# Mutating a minibinder against the toxin RelE

The target was the addiction module toxin RelE, from an unclassified Pedobacter.

Target sequence: MFVLKPTNQFNKDVRLMKKHSTKNADFIKDFLFKLEIDGAVGIEKKYRPHKLIGNYNNNWEAHIKPDLLIIWFEVTEEREKILLRVGTHSDLF

Starting binder sequence: EEEELDEDEEYPREPRESIRAVQQDPAMQELNAGFQRALAGASTRSERRSVLRYYAEEQADLMEEIRRARQ

All structures and binding outcomes here were predicted from computer models, and none was measured.

## Glu9Ala

We began in a loop near the binder's N-terminus, where Glu9 only grazed the target's Arg48, and changed it to alanine. For this target, the Glu9Ala variant was predicted to be as good a binder as the incumbent, our best design so far. The starting sequence kept that role.

The alanine found no lasting partner. Glutamate near arginine may look useful, but so fleeting an encounter probably contributed little.

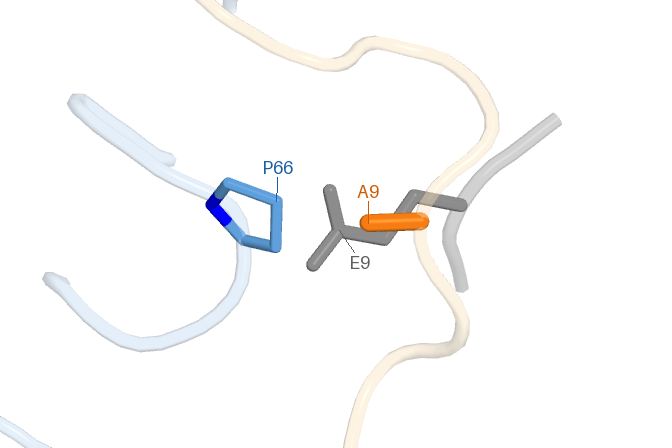
Glu9Ala near the target's Pro66, with the old binder laid onto the new pose, the old side chain in gray, the new one in orange and target residues in blue. Each close-up shows one of several predicted models, with close polar atoms joined by dashes; the text goes by what most predictions agree on, which may be fewer bonds.

## Ala56Ser

Ala56, in the binder's third helix, rested against Ile82 and Leu84 on the target's strands. With serine engineered in here, the target was predicted to find the binder a far looser partner, and we kept the alanine.

Serine still touched Ile82 but lost Leu84, and the binder's first helix gave up several contacts. A hydroxyl pressed against hydrocarbon sheds water without gaining a hydrogen bond in return, which could explain why one added oxygen cost so much.

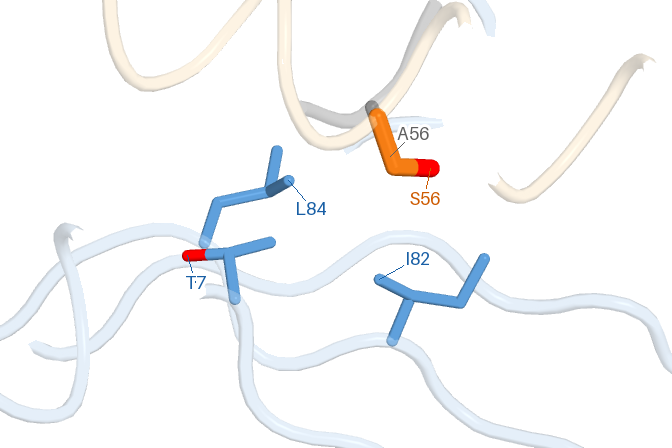
Ala56Ser with the target's Thr7, Ile82 and Leu84.

## Leu52Gln

One turn earlier in that helix, the binder's Leu52 lay against the target's Phe73 and Val75. Changing it to glutamine brought a predicted gain in affinity, and Leu52Gln became the incumbent.

Glutamine kept both contacts and added hydrogen bonds to the backbone and side chain of the target's Thr76. This site lies where a strand gives way to a loop, and it seemed to suit a side chain with a nonpolar stem and a polar tip.

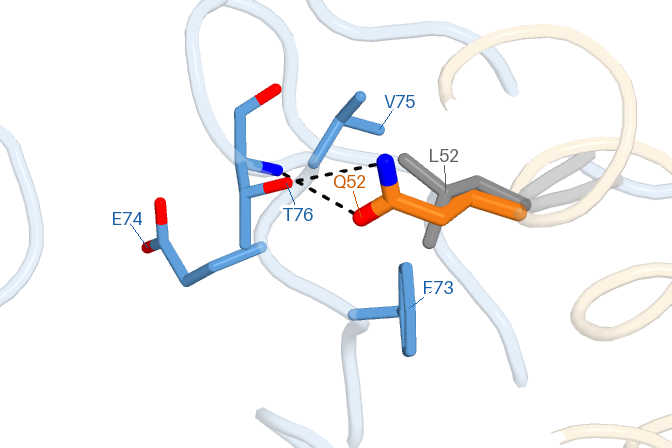
Leu52Gln with the target's Phe73, Glu74, Val75 and Thr76.

## Arg45Asn

The next step put asparagine in place of the binder's Arg45, also in the third helix. The arginine had formed a salt bridge with the target's Glu78 and a hydrogen bond to the backbone of Glu77. So, Arg45Asn versus the incumbent: the variant was predicted to bind more weakly, and it was set aside.

Asparagine hardly reached Glu78, and the binder's neighboring Arg48 lost its own salt bridge to Glu77. A short, neutral side chain was probably a poor match for this acidic loop.

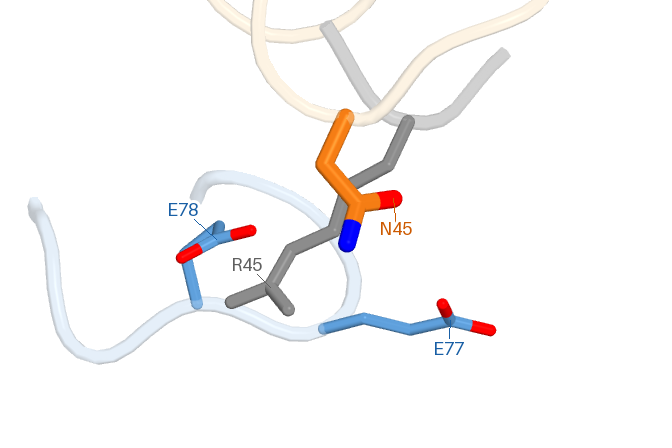
Arg45Asn with the target's Glu77 and Glu78.

## Asn32His

In the binder's second helix, Asn32 leaned against the target's Asn55. Carrying histidine there, the modelled complex appeared more stable than the incumbent's, so Asn32His joined Leu52Gln in the design we carried forward.

Histidine kept the contact with Asn55, hydrogen-bonded to its backbone and also reached the target's Tyr56. An imidazole ring offers both a flat face and polar nitrogens, and this loop plausibly had a use for each.

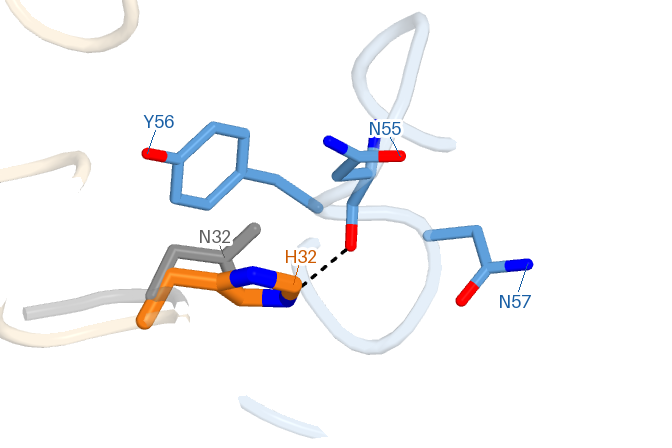
Asn32His with the target's Asn55, Tyr56 and Asn57.

## Gln23Met

Gln23, in the binder's first helix, lay against that same Tyr56 and hydrogen-bonded to it through the binder's backbone. After mutation to methionine, the predicted interface was about as stable as before, and the incumbent stayed.

Methionine preserved both interactions, as one might hope when the hydrogen bond belongs to the main chain. It also touched the target's Leu52, but the binder's Pro15 and Ile19 lost contacts, so gains and losses may have cancelled.

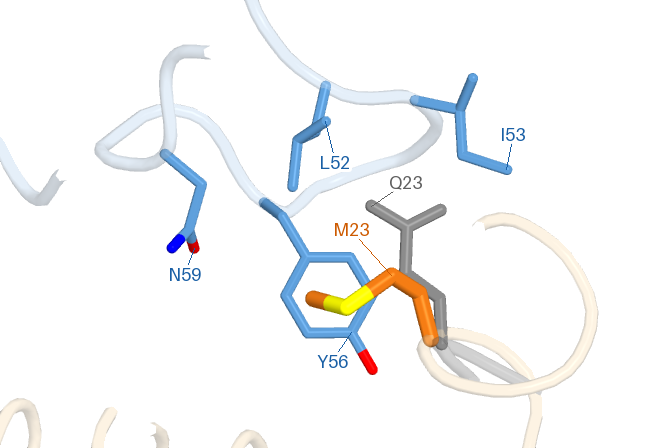
Gln23Met with the target's Leu52, Ile53, Tyr56 and Asn59.

## Pro12Tyr

Back in the binder's opening loop, Pro12 just brushed the target's Pro66. The Pro12Tyr variant was predicted to bind about as well as the incumbent, and was not taken up.

The tyrosine settled against the target's Arg48 and His63, while the binder's Tyr11 lost its contact with Arg48. One ring seemed simply to have taken over from its neighbor.

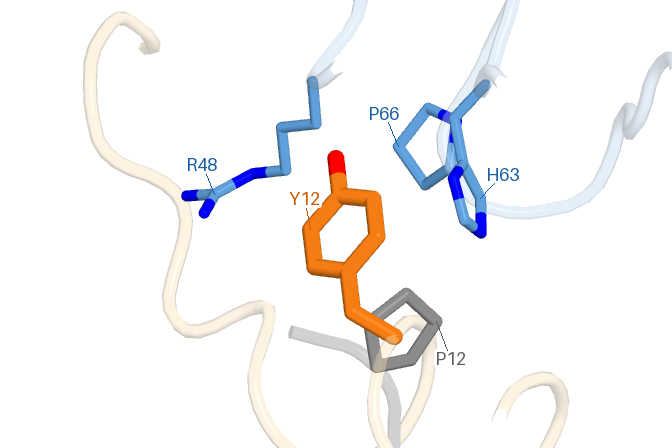
Pro12Tyr with the target's Arg48, His63 and Pro66.

## Met28Tyr

Met28, in the binder's second helix, was another residue resting on the target's Tyr56. Given tyrosine here, the binder was expected to be a looser partner for the target, so methionine remained.

The new ring still touched Tyr56, but the binder's first helix lost contacts with the target's Glu61, His63 and His89. Perhaps a rigid ring fitted less easily than flexible methionine and nudged that helix, although the local contacts did not settle the matter.

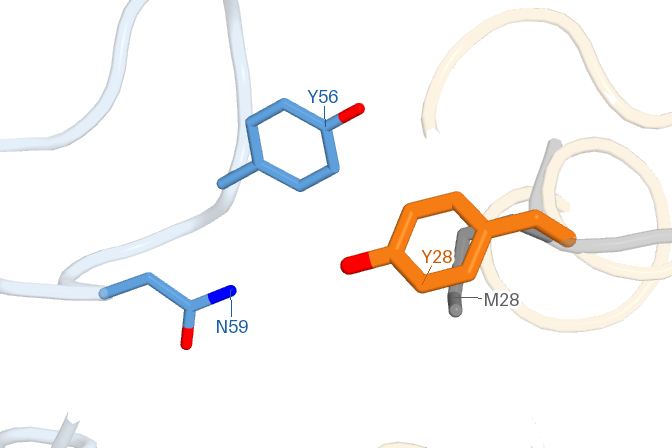
Met28Tyr with the target's Tyr56 and Asn59.

## Glu57Asn

In the binder's third helix, Glu57 touched the target's Thr7 and hydrogen-bonded to the backbone of Asn8. Swapping it for asparagine left the predicted affinity about level, and the incumbent stood.

The shorter side chain kept Thr7 and lost the hydrogen bond. That bond was apparently worth little, perhaps because water could stand in for it.

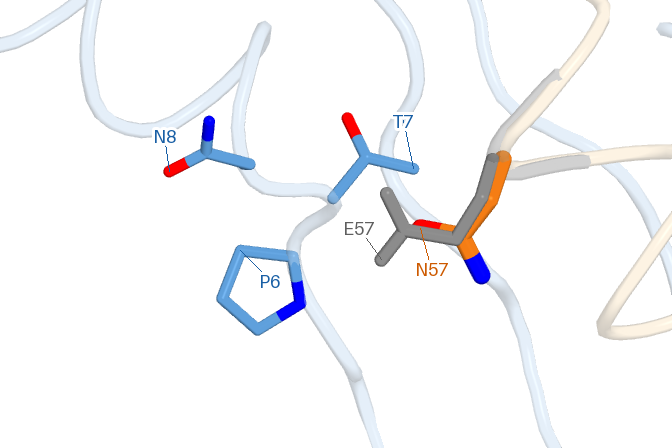
Glu57Asn with the target's Pro6, Thr7 and Asn8.

## Asp61Pro

A turn further along, the binder's Asp61 made only glancing contact with the target's Gln9. We replaced it with proline. Set against the incumbent, this variant came out weaker in the prediction, and we dropped it.

Proline was just as distant from Gln9, while contacts shifted elsewhere along the binder's first and third helices. Proline lacks the backbone NH that a helix needs for its hydrogen bonding, so it may have distorted the helix that carried much of the interface.

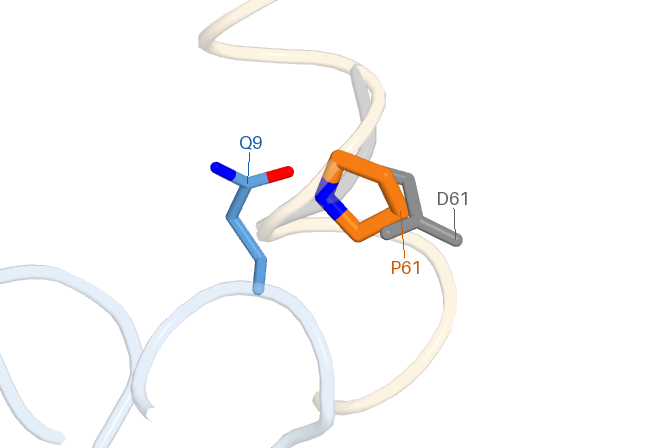
Asp61Pro with the target's Gln9.

## Arg49Asn

Arg49, in the binder's third helix, lay along the target's Glu78 and formed a salt bridge with it. With asparagine in its place, the computed complex looked less stable than the incumbent's, and the arginine was retained.

Asparagine still touched Glu78 and even hydrogen-bonded to it. A neutral hydrogen bond, it seemed, could not replace the attraction of opposite charges, echoing what we saw at binder position 45.

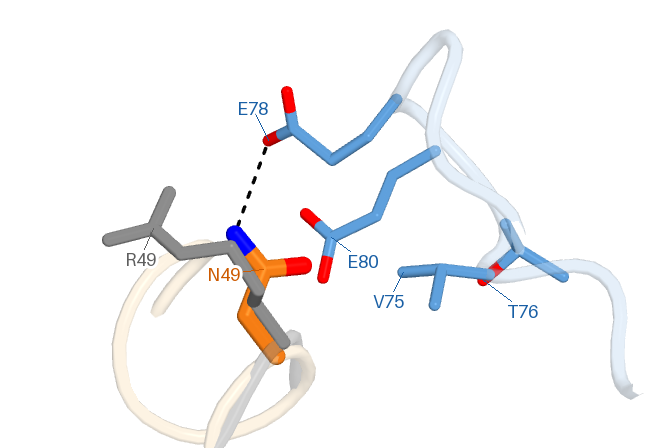
Arg49Asn with the target's Val75, Thr76, Glu78 and Glu80.

## Glu9Thr

This step returned to the binder's Glu9, with its faint loop contact to the target's Arg48, and tried threonine. The modelled interface was plausibly as stable as before, so nothing was carried forward.

Like alanine, threonine had no persistent contact with the target. Together, the two mutations suggested that this position had little say in binding.

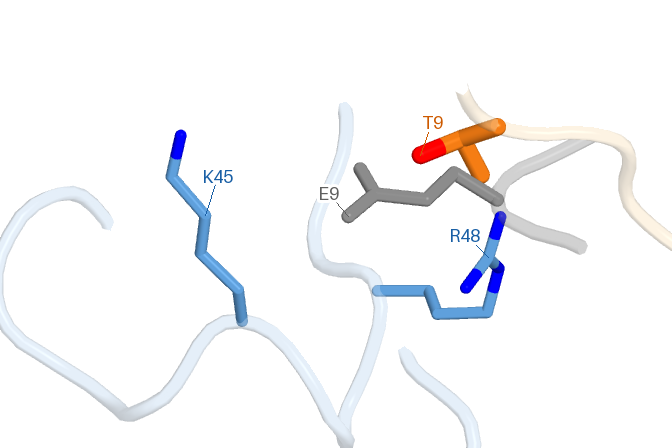
Glu9Thr with the target's Lys45 and Arg48.

## Glu64His

Late in the binder's third helix, Glu64 touched the target's Gln9 and formed a salt bridge with Arg85. The Glu64His variant was predicted to be a worse binder than the incumbent, and glutamate stayed.

Histidine held on to Gln9, but the salt bridge disappeared. Being mostly neutral, it probably had little to offer this basic spot on the target.

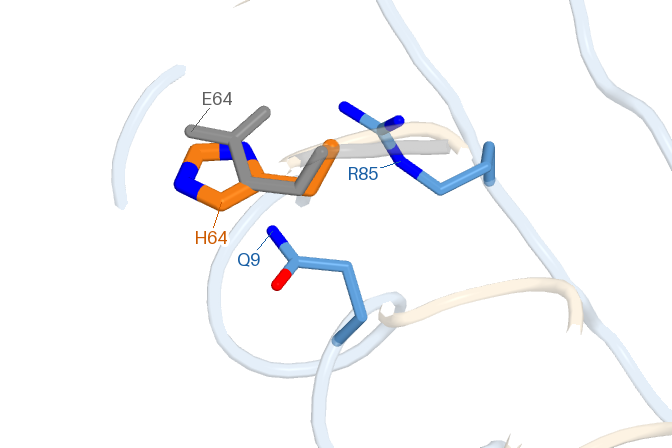
Glu64His with the target's Gln9 and Arg85.

## Ile19Thr

Ile19, in the binder's first helix, nestled among the target's Leu52, Glu61 and Phe93. With threonine built in, the target was predicted to hold the binder more loosely, and the mutation was discarded.

Only the Phe93 contact survived, and the binder's nearby Pro15 also lost contacts. Threonine was probably too short to span the site, giving up nonpolar surface without bringing its hydroxyl within reach of Glu61.

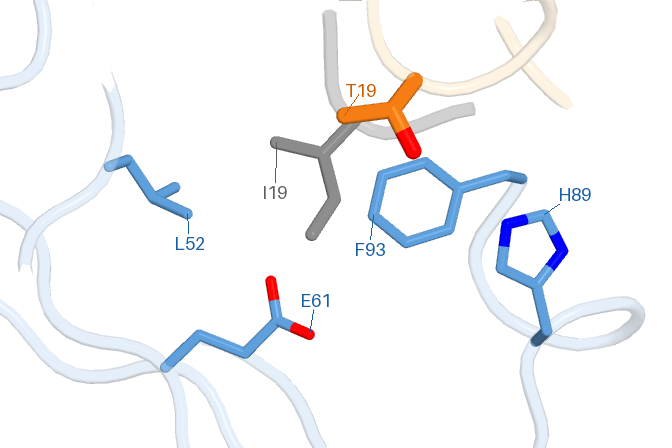
Ile19Thr with the target's Leu52, Glu61, His89 and Phe93.

## Tyr11Val

In the binder's opening loop, Tyr11 rested on the target's Arg48. Mutation to valine gave rough parity in predicted affinity, leaving the incumbent in place.

Valine made no dependable contact with the target. That a whole aromatic ring could go at no clear cost was another hint that this loop bore little of the load.

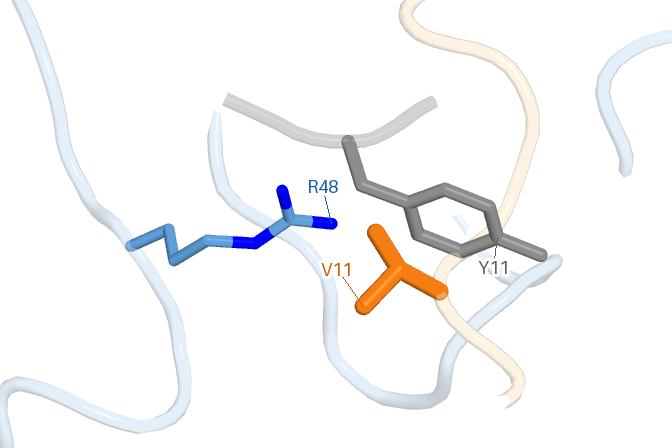
Tyr11Val with the target's Arg48, the old binder laid onto the new pose.

## Arg45Asp

We revisited the binder's Arg45, partner to the target's Glu78 and the backbone of Glu77, this time with aspartate. Between this variant and the incumbent, the variant was the weaker predicted binder, so arginine stayed.

Aspartate brought a negative charge close to Glu77, and the binder's Arg48 again lost its salt bridge. Repulsion may have contributed, but neutral asparagine had also fallen short, so the common cause was probably the loss of arginine's reach and positive charge.

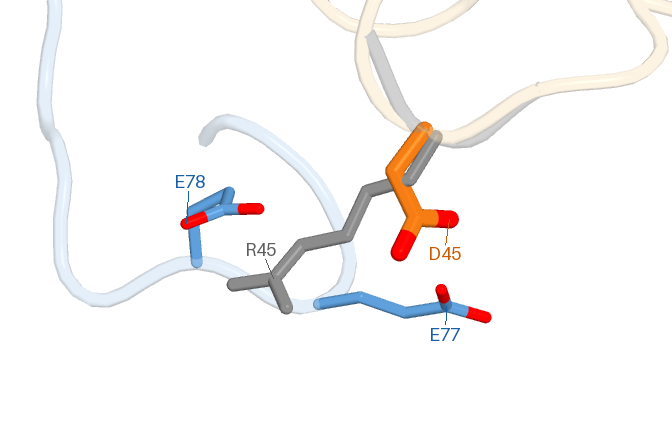
Arg45Asp with the target's Glu77 and Glu78.

## Ile19Arg

Here the binder's Ile19, in contact with the target's Leu52, Glu61 and Phe93, became arginine. Carrying Ile19Arg, the complex was predicted to be more stable than the incumbent's, and the mutation was kept.

Arginine let go of Leu52, stayed against Phe93 and formed a salt bridge with Glu61. Unlike threonine, it was long enough to serve both the ring and the carboxylate, which likely explained the gain. The binder's Pro15 lost contact with the target's His63 and Leu69, as it had in several weaker variants, so that loss alone was a poor guide to outcome.

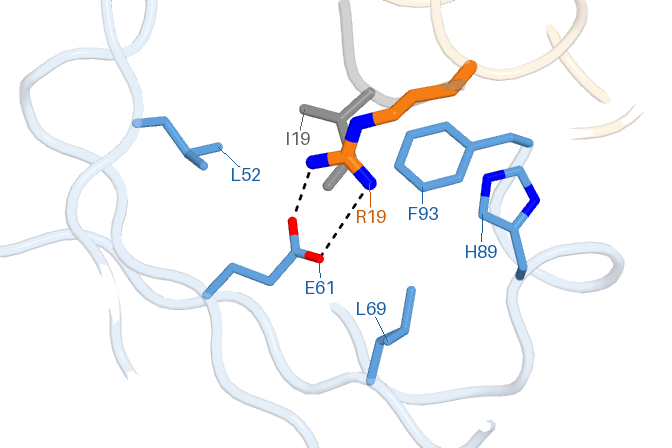
Ile19Arg with the target's Leu52, Glu61, Leu69, His89 and Phe93.

## What the target wants

The best design overall was Ile19Arg/Asn32His/Leu52Gln. It was predicted to bind far better than the starting design, and its interface was modelled with confidence.

Final binder sequence: EEEELDEDEEYPREPRESRRAVQQDPAMQELHAGFQRALAGASTRSERRSVQRYYAEEQADLMEEIRRARQ

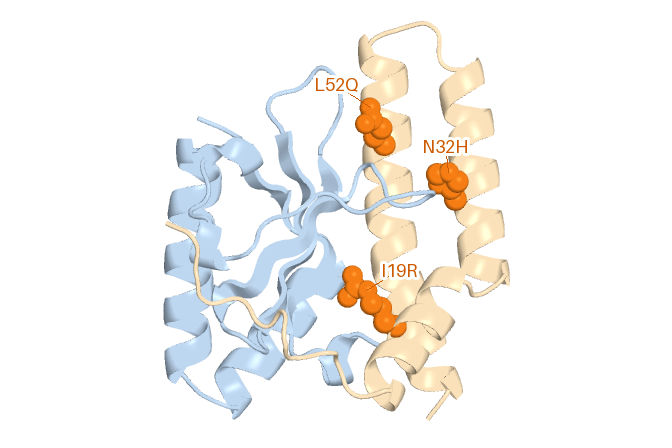
The whole final complex, with the target in pale blue, the binder in pale orange and the side chains that differ from the start as orange spheres.

The predictions favored a third helix that matched the target's chemistry along its length. That meant arginines at binder positions 45 and 49 facing the acidic Glu77–Glu78 loop, glutamine at 52 reaching Thr76, small nonpolar alanine at 56 against the hydrophobic strands, and glutamate at 64 opposite Arg85. The binder's Arg48, Arg53, Ala60, Met63 and Arg67 also lined this face, but were never varied.

On the other helices, the predictions favored a long, positive side chain at binder position 19, between the target's Glu61 and Phe93. By the target's Asn55–Tyr56 loop, they preferred histidine at 32 and methionine over tyrosine at 28. Binder positions 9, 11, 12, 23 and 57 tolerated the substitutions tried.

The models argued against removing the charges at binder positions 45, 49 and 64, shortening position 19, placing proline within the third helix and, most strongly, putting a hydroxyl at 56. Every predicted gain came from a side chain that added a hydrogen bond or salt bridge while keeping some or all of the old packing.